Designing a minibinder for an Aquificota nucleotidyltransferase substrate binding protein

The target was a nucleotidyltransferase substrate binding protein from Aquificota, or possibly one domain of it.

Target sequence: MAYRERFLKKLDQTKRAFEKLKEIENLKDELDEEILYEVAAKRFEYTFETLWKTLKLYLQKQGIECNSPLRCFKEFYKIAKLNPKYEEHVPKIIRLRNEVVHIYDFQTAKFIYDNLEKVVIPVFQEILNKLRQEDLP

Starting binder sequence: SKREKAFRKLLSLLSDSLRFFFDDDIDETPEEVKQELYSAFDELADAIEEEKGKLLSDLRKKAREKVDEGIKNPDTFVQALKVMQEMKRA

The two are predicted to dock like this:
């Protein structure tokens, strides 16, 4: 699969996952907390994974190699000249993802849920907005 | 408990099925996944019926209907979560 097709497919997967992540707010009154937090944590995990792999593909085209989420996010923020205030959230987002992989329980899921609106969604939205604007060969 | 173990297994299976929503190469819920979901719903219902001494026939039917409609459909996915929630509350 050509680079452009691979990148656009991954970007589309990320966009669809992100829309489902944003929809967690719509489920707040429909699901008990235990179910809500786990669904939120799983949607965060999937969106995080597809996003950083999308960034890896984008950065490879720019001649930048990154082999970790933290590196890929940092390199993208640097070249895209995004808001440094949101960049300050990146280490916290990395910690959230690492916690869900290593220790998955109710408190970890709740912690992810509590950080969706103020920390996770703004960062992911800014990155996806910028990726949509970029001219890709 | 038997109920809690069954609930967590089902919740994990439903939550993990989200990945099929994002895979364009999968048009419908794989049969293997459907069978796992049927079994997990039945396991939860079995545990609750044993505790309460009464049948959950209507909820079992609803659960099967939602799994048959396909977890990849966003509305059906939420409805399956609601059936699981109703079983746990029973």
């Amino acid at each position: 699969m050509a680079y452009r097709e691979r990148f656009l497919k991954k970007l589309d997967q990320t966009k669809r996952a992100f829309e489902k992540l944003k929809e967690i707010e719509n489920l707040k009154d429909e699901l008990d907390e235990e179910i809500l937090y786990e669904v939120a944590a799983k949607r965060f995990e999937y969106t995080f994974e597809t996003l950083w792999k999308t960034l890896k593909l984008y950065l490879q085209k720019q001649g930048i190699e990154c082999n970790s989420p933290l590196r890929c996010f940092k390199e993208f923020y640097k070249i895209a000249k995004l808001n440094p205030k949101y960049e300050e959230h990146v280490p916290k987002i990395i910690r959230l993802r690492n916690e869900v992989v290593h220790i998955y329980d109710f408190q970890t899921a709740k912690f992810i849920y509590d950080n969706l609106e103020k920390v996770v969604i703004p960062v992911f939205q800014e990155i996806l907005n910028k990726l949509r604007q970029e001219d890709l060969p | 408990s038997k109920r809690e173990k069954a609930f967590r297994k089902l919740l994990s299976l439903l939550s993990d099925s989200l990945r099929f929503f994002f895979d364009d190469d999968i048009d419908e819920t794989p049969e293997e996944v459907k069978q796992e979901l049927y079994s997990a719903f039945d396991e939860l219902a079995d545990a609750i019926e044993e505790e309460k001494g009464k049948l959950l026939s209507d909820l079992r039917k609803k659960a099967r209907e939602k799994v048959d409609e396909g977890i990849k459909n966003p509305d059906t996915f939420v409805q399956a979560l609601k059936v699981m929630q109703e079983m746990k509350r029973a």

All structures and shifts in binding were computed, and none was checked by experiment.

Round 1 made the binder changes p.Phe7Asn, p.Leu18Ala and p.Phe77Val, and predicted affinity fell sharply against the starting design, which remained the reference. In binder helix 1, Phe7 had rested against target Glu34 and Ile35, and Leu18 against target Arg43. Phe77 in binder helix 4 had grazed target Val39 and Arg43. The variant could not be placed reliably, perhaps because three smaller side chains buried too little surface.

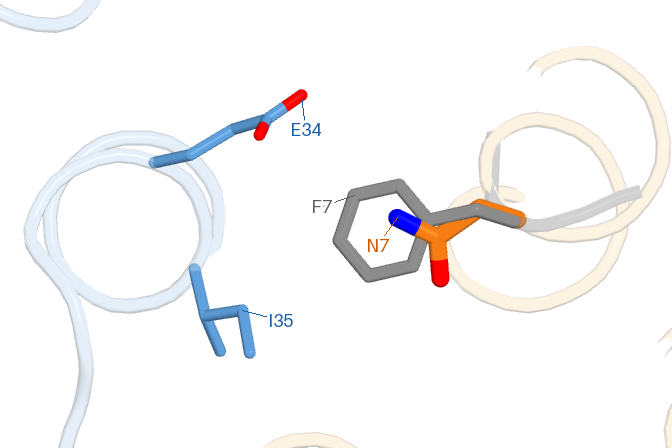
The change p.Phe7Asn is overlaid on the reference pose, with the old side chain gray, the new one orange, and target Glu34 and Ile35 blue. Throughout, dashed lines are the polar contacts of just the one model drawn; some don't hold up in repeat predictions, and the text doesn't count them.

Round 2 paired p.Leu11Arg with p.Val67Leu and was predicted to bind worse. Binder Leu11 had lain against target Ile35 and Glu38, whereas binder Val67 in helix 3 had no consistent contact. The new arrangement was uncertain, but a charged group may have been hard to bury beside isoleucine.

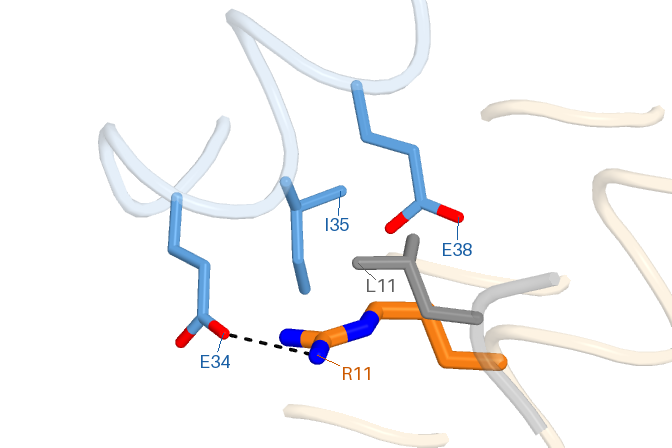
The change p.Leu11Arg is shown with target Glu34, Ile35 and Glu38.

Round 3 combined p.Leu11Met, p.Asp16Pro and p.Phe77Leu, and the variant was expected to be a much weaker binder. Binder Leu11 had covered target Ile35 and Glu38, while the other two sites made only glancing contacts, binder Asp16 with target Lys42. No dependable pose emerged. Proline lacks a backbone hydrogen bond donor and may have distorted helix 1.

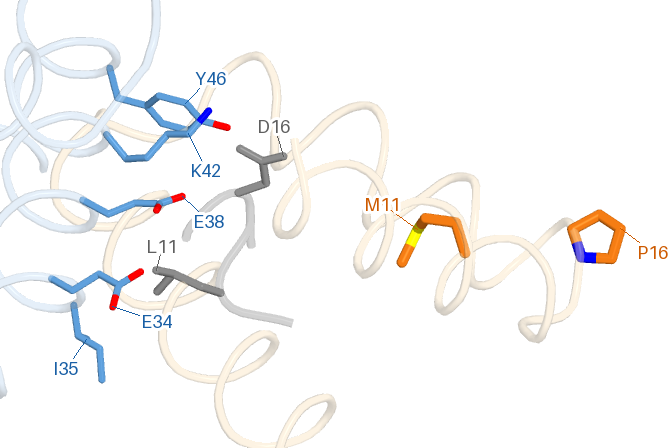
The changes p.Leu11Met and p.Asp16Pro are overlaid on the reference pose near target Ile35, Glu38 and Lys42.

In round 4, p.Phe7Tyr and p.Arg19Phe lowered predicted affinity. The first added a hydroxyl to the ring beside target Glu34 and Ile35, and the second replaced a flexible side chain lying against target Tyr46. Either might have fitted poorly, but the model was too uncertain to tell.

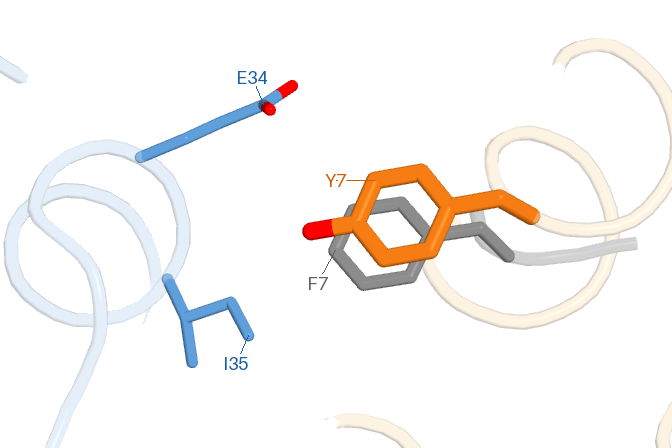
The change p.Phe7Tyr is shown with target Glu34 and Ile35.

Round 5 introduced p.Phe22Trp, p.Pro74Trp and p.Leu81Trp, and predicted affinity fell steeply. Binder Phe22 had nestled among target Arg16, Ala17 and Tyr46, binder Pro74 in a loop had met target Lys20, and binder Leu81 in helix 4 had covered target Leu31 and Val39. Three bulky indoles may have overcrowded these sites, although no reliable complex showed it.

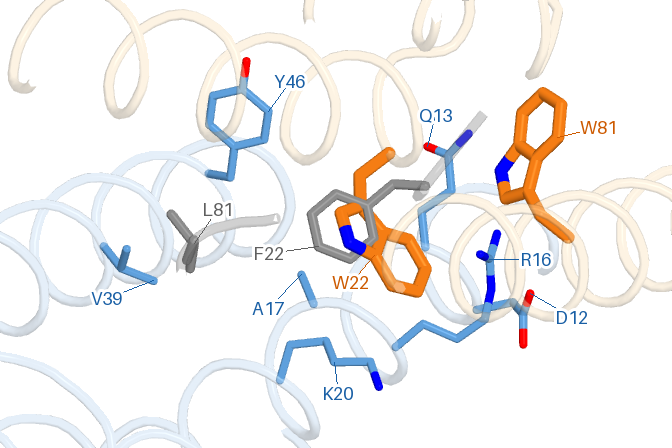
The changes p.Phe22Trp and p.Leu81Trp are overlaid on the reference pose near target Arg16, Ala17, Val39 and Tyr46.

Round 6, with p.Asp25Gly, p.Lys82Arg and p.Arg89Met, was predicted to bind far worse. The original binder residues had formed salt bridges with target Lys9, Glu30 and Asp32, respectively. The new contacts were unresolved, but glycine and methionine carry no charge, so losing two ion pairs was a plausible cause.

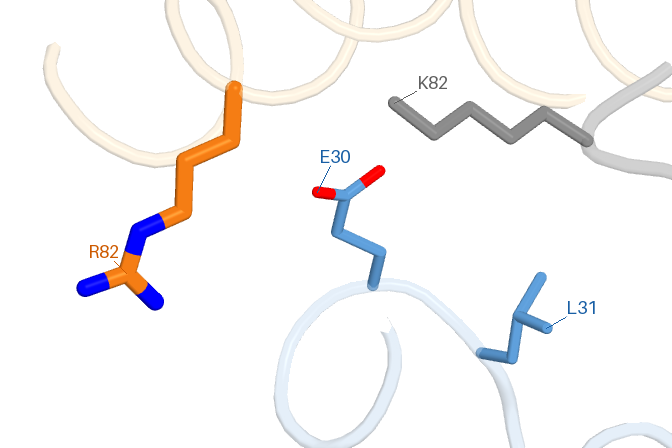
The change p.Lys82Arg is overlaid on the reference pose beside target Glu30 and Leu31.

In round 7, p.Arg8Gln and p.Arg19Glu were expected to reduce affinity. Binder Arg8 had paired with target Glu34, and binder Arg19 had leaned on target Tyr46. The variant's placement was doubtful, though neutral glutamine could not have kept the salt bridge, and shorter glutamate might have covered less of the ring.

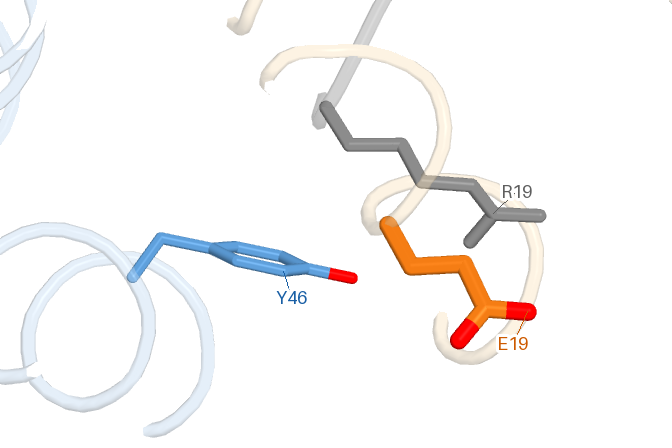
The change p.Arg19Glu is shown with target Tyr46.

Round 8 tried p.Ser15Ala, p.Lys66Tyr and p.Gln85Asn, and predicted affinity fell greatly. Binder Ser15 had touched target Lys42, while binder Lys66 had no regular partner. Binder Gln85 had hydrogen-bonded to the backbone of target Glu30 and Asp32 and fitted against target Leu31, Asp32 and Ile35. Asparagine, one carbon shorter, may not have reached, but no trustworthy pose was available to check.

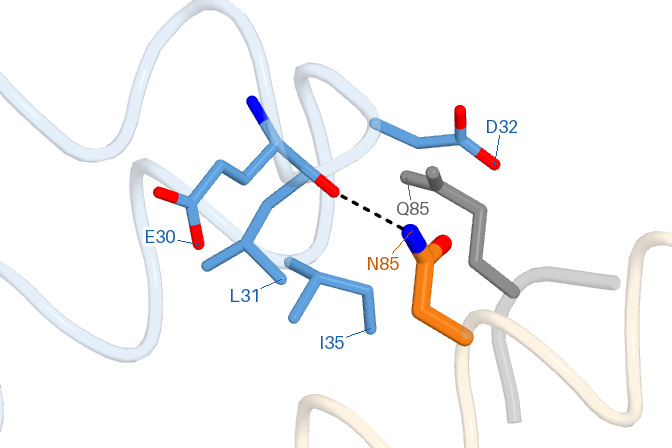
The change p.Gln85Asn is shown with target Glu30, Leu31, Asp32 and Ile35.

Round 9 brought together p.Ser15Asp, p.Gln85Tyr and p.Arg89Lys, giving what was expected to be a weaker binder. Its geometry was unclear. The changes altered the contact with target Lys42, the backbone hydrogen bonds and the salt bridge to target Asp32. Tyrosine may have been unable to stand in for glutamine's amide.

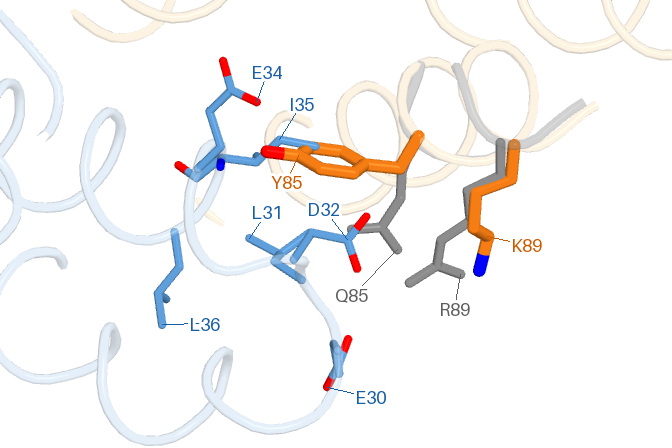
The changes p.Gln85Tyr and p.Arg89Lys are overlaid on the reference pose near target Glu30, Leu31, Asp32 and Ile35.

Round 10 paired p.Asp25Glu with p.Arg89His, and predicted affinity rose. Glu25 in the binder loop kept the salt bridge to target Lys9, while binder His89 exchanged a salt bridge with target Asp32 for a hydrogen bond. The longer acid may have reached its partner more easily, but the contacts did not clearly explain the gain. This variant became the reference.

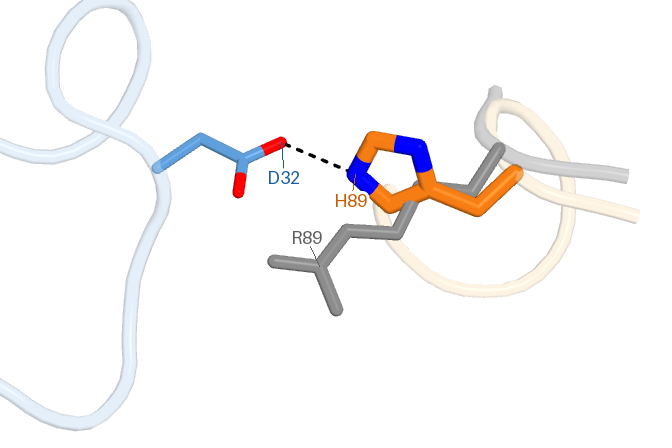
The change p.Arg89His is shown with target Asp32.

Round 11 made p.Asp16Glu, p.Asp58Glu and p.His89Arg and was predicted to bind worse. Binder Glu16 kept the salt bridge to target Lys42 that aspartate made in the new reference, and binder position 58 still had no consistent contact. Binder Arg89 regained its bridge to target Asp32, so the contacts offered no obvious reason for the decline.

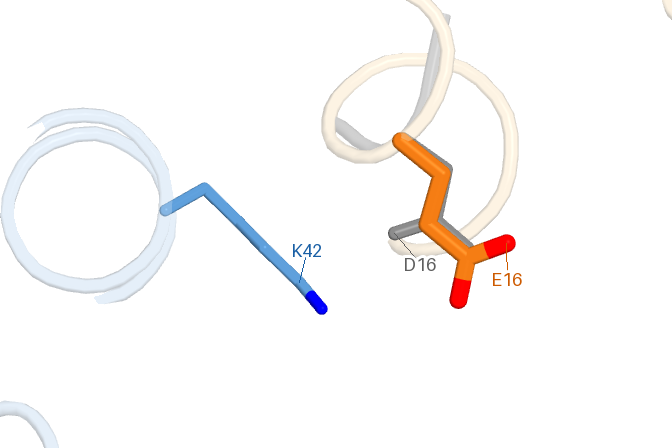
The change p.Asp16Glu is shown with target Lys42.

In round 12, p.Phe22Ile, p.Leu81Glu and p.Met84Leu were expected to reduce affinity severely. Binder Phe22 had spanned target Arg16, Ala17, Lys20 and Tyr46, while binder Leu81 and Met84 had together covered target Leu31, Ile35 and Val39. The variant found no convincing placement. Losing the broad ring and bringing a charge to a hydrophobic patch were both plausible costs.

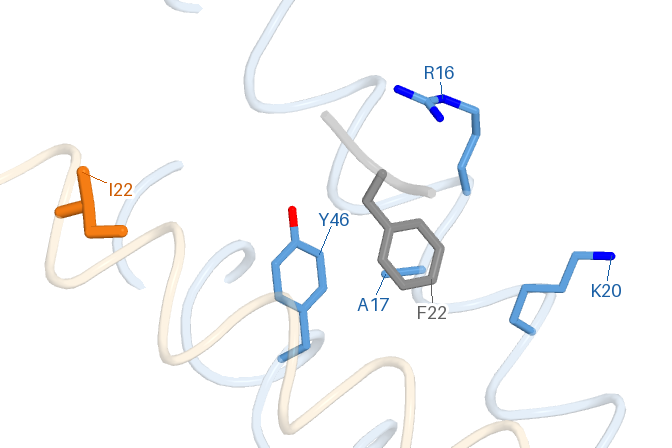
The change p.Phe22Ile is overlaid on the reference pose among target Arg16, Ala17, Lys20 and Tyr46.

Round 13 tested p.Phe21Asp with p.Leu81Val and was predicted to bind much worse. Binder Phe21 had only brushed target Arg16 in the reference, whereas binder Leu81 sat against target Leu31 and Val39. Valine may have been too short there, and aspartate may have unsettled helix 1, but the new interface could not be modelled with confidence.

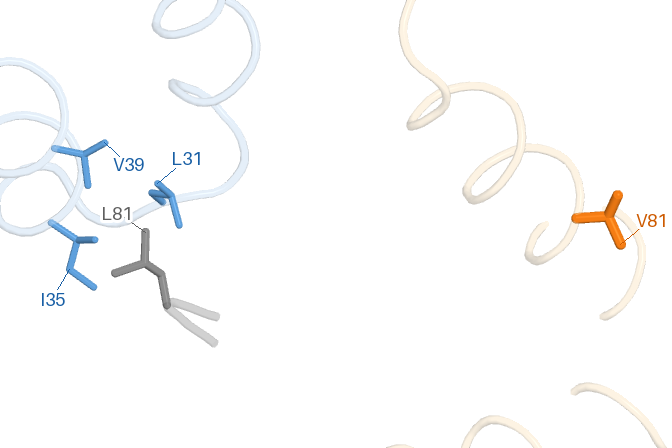
The change p.Leu81Val is overlaid on the reference pose near target Leu31, Ile35 and Val39.

Round 14 introduced p.Asp24Glu and p.Met84Ile, and predicted affinity dropped sharply. Binder Glu24 kept the salt bridge to target Arg16 and added packing there, but remained near the like charge of target Asp12. Binder Ile84 hardly reached target Ile35, and binder Ser15 lost contact with target Glu38. Isoleucine, branched near the backbone, may have lacked methionine's reach.

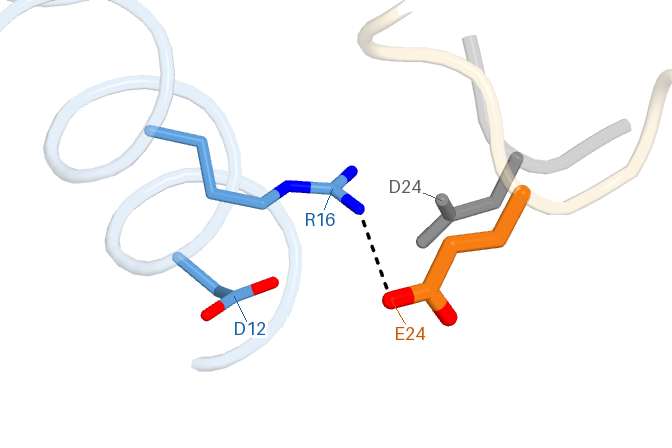
The change p.Asp24Glu is shown with target Asp12 and Arg16.

Round 15 combined p.Ser15Ala, p.Leu18Glu and p.Glu65Lys, and the variant was expected to be a much stronger binder. Binder Glu18 formed a salt bridge with target Arg43, which leucine had merely leaned on. Binder Ala15 stayed against target Lys42 and traded target Glu38 for nonpolar Val39, while binder position 65 had no regular contact before or after. Binder Leu11, Asp16 and Phe77 gained packing with target Glu34, Lys42 and Val39, respectively. Charge pairing and a closer fit may both have helped, though p.Ser15Ala had also been part of the loss in round 8. All three changes entered the reference.

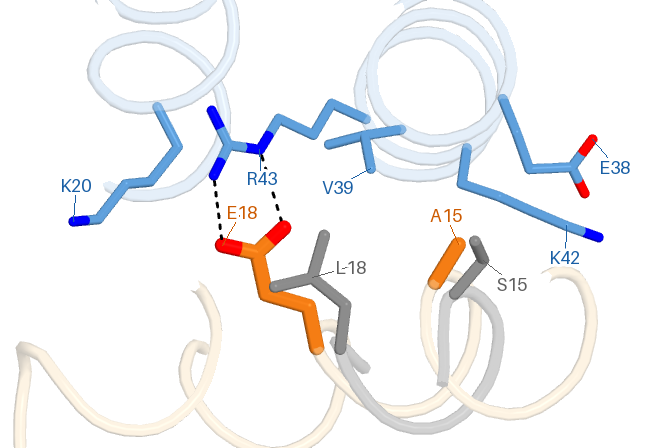
The changes p.Ser15Ala and p.Leu18Glu are shown with target Glu38, Val39, Lys42 and Arg43.

In round 16, p.Lys88Met and p.His89Lys lowered predicted affinity. Binder Lys89 gained a salt bridge to target Asp32, but binder Met88 gave up the one to target Glu34, and binder Asp16 lost its bridge to target Lys42. Those losses may have outweighed the gain.

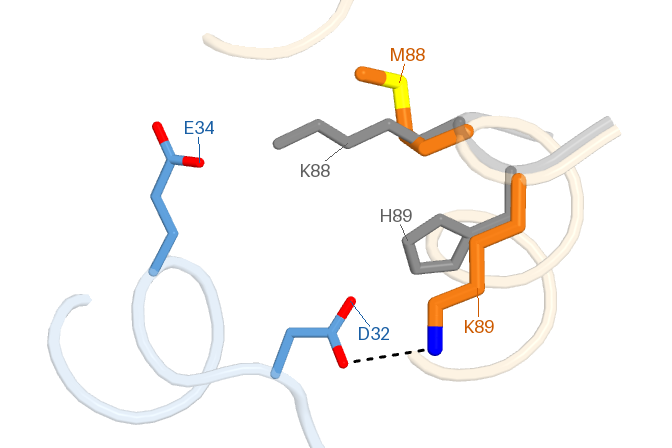
The changes p.His89Lys and p.Lys88Met are shown with target Asp32 and Glu34.

The best design came from round 15 and carried p.Ser15Ala, p.Leu18Glu, p.Asp25Glu, p.Glu65Lys and p.Arg89His. Its interface was modelled confidently, and it was predicted to bind far better than the start.

Final binder sequence: SKREKAFRKLLSLLADSERFFFDDEIDETPEEVKQELYSAFDELADAIEEEKGKLLSDLRKKARKKVDEGIKNPDTFVQALKVMQEMKHA

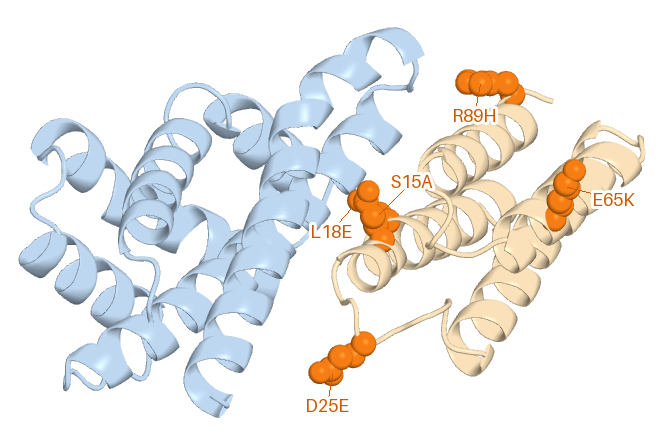
The final complex shows the target in pale blue, the binder in pale orange, and side chains that differ from the start as orange spheres.

The predictions favored nonpolar cover for target Leu31, Ile35 and Val39, supplied by binder Phe7, Leu11, Phe77, Leu81, Met84 and a small Ala15. They also favored binder Phe22 against target Arg16 and Tyr46, binder Arg19 beside that tyrosine, and hydrogen bonds from binder Gln85 to the target backbone and from binder His89 to target Asp32. Complementary charges surrounded these contacts: binder acids at 16, 18, 24 and 25 met target Lys42, Arg43, Arg16 and Lys9, while binder bases at 8, 82 and 88 engaged the patch of target Glu30, Glu34 and Glu38.

The predictions disfavored variants that resized or charged the hydrophobic residues at binder positions 7, 11, 22 and 81, branched Met84, replaced Gln85, removed charges at 8, 25 or 88, or put proline in helix 1. Because every round combined changes, each single-position preference remained an inference.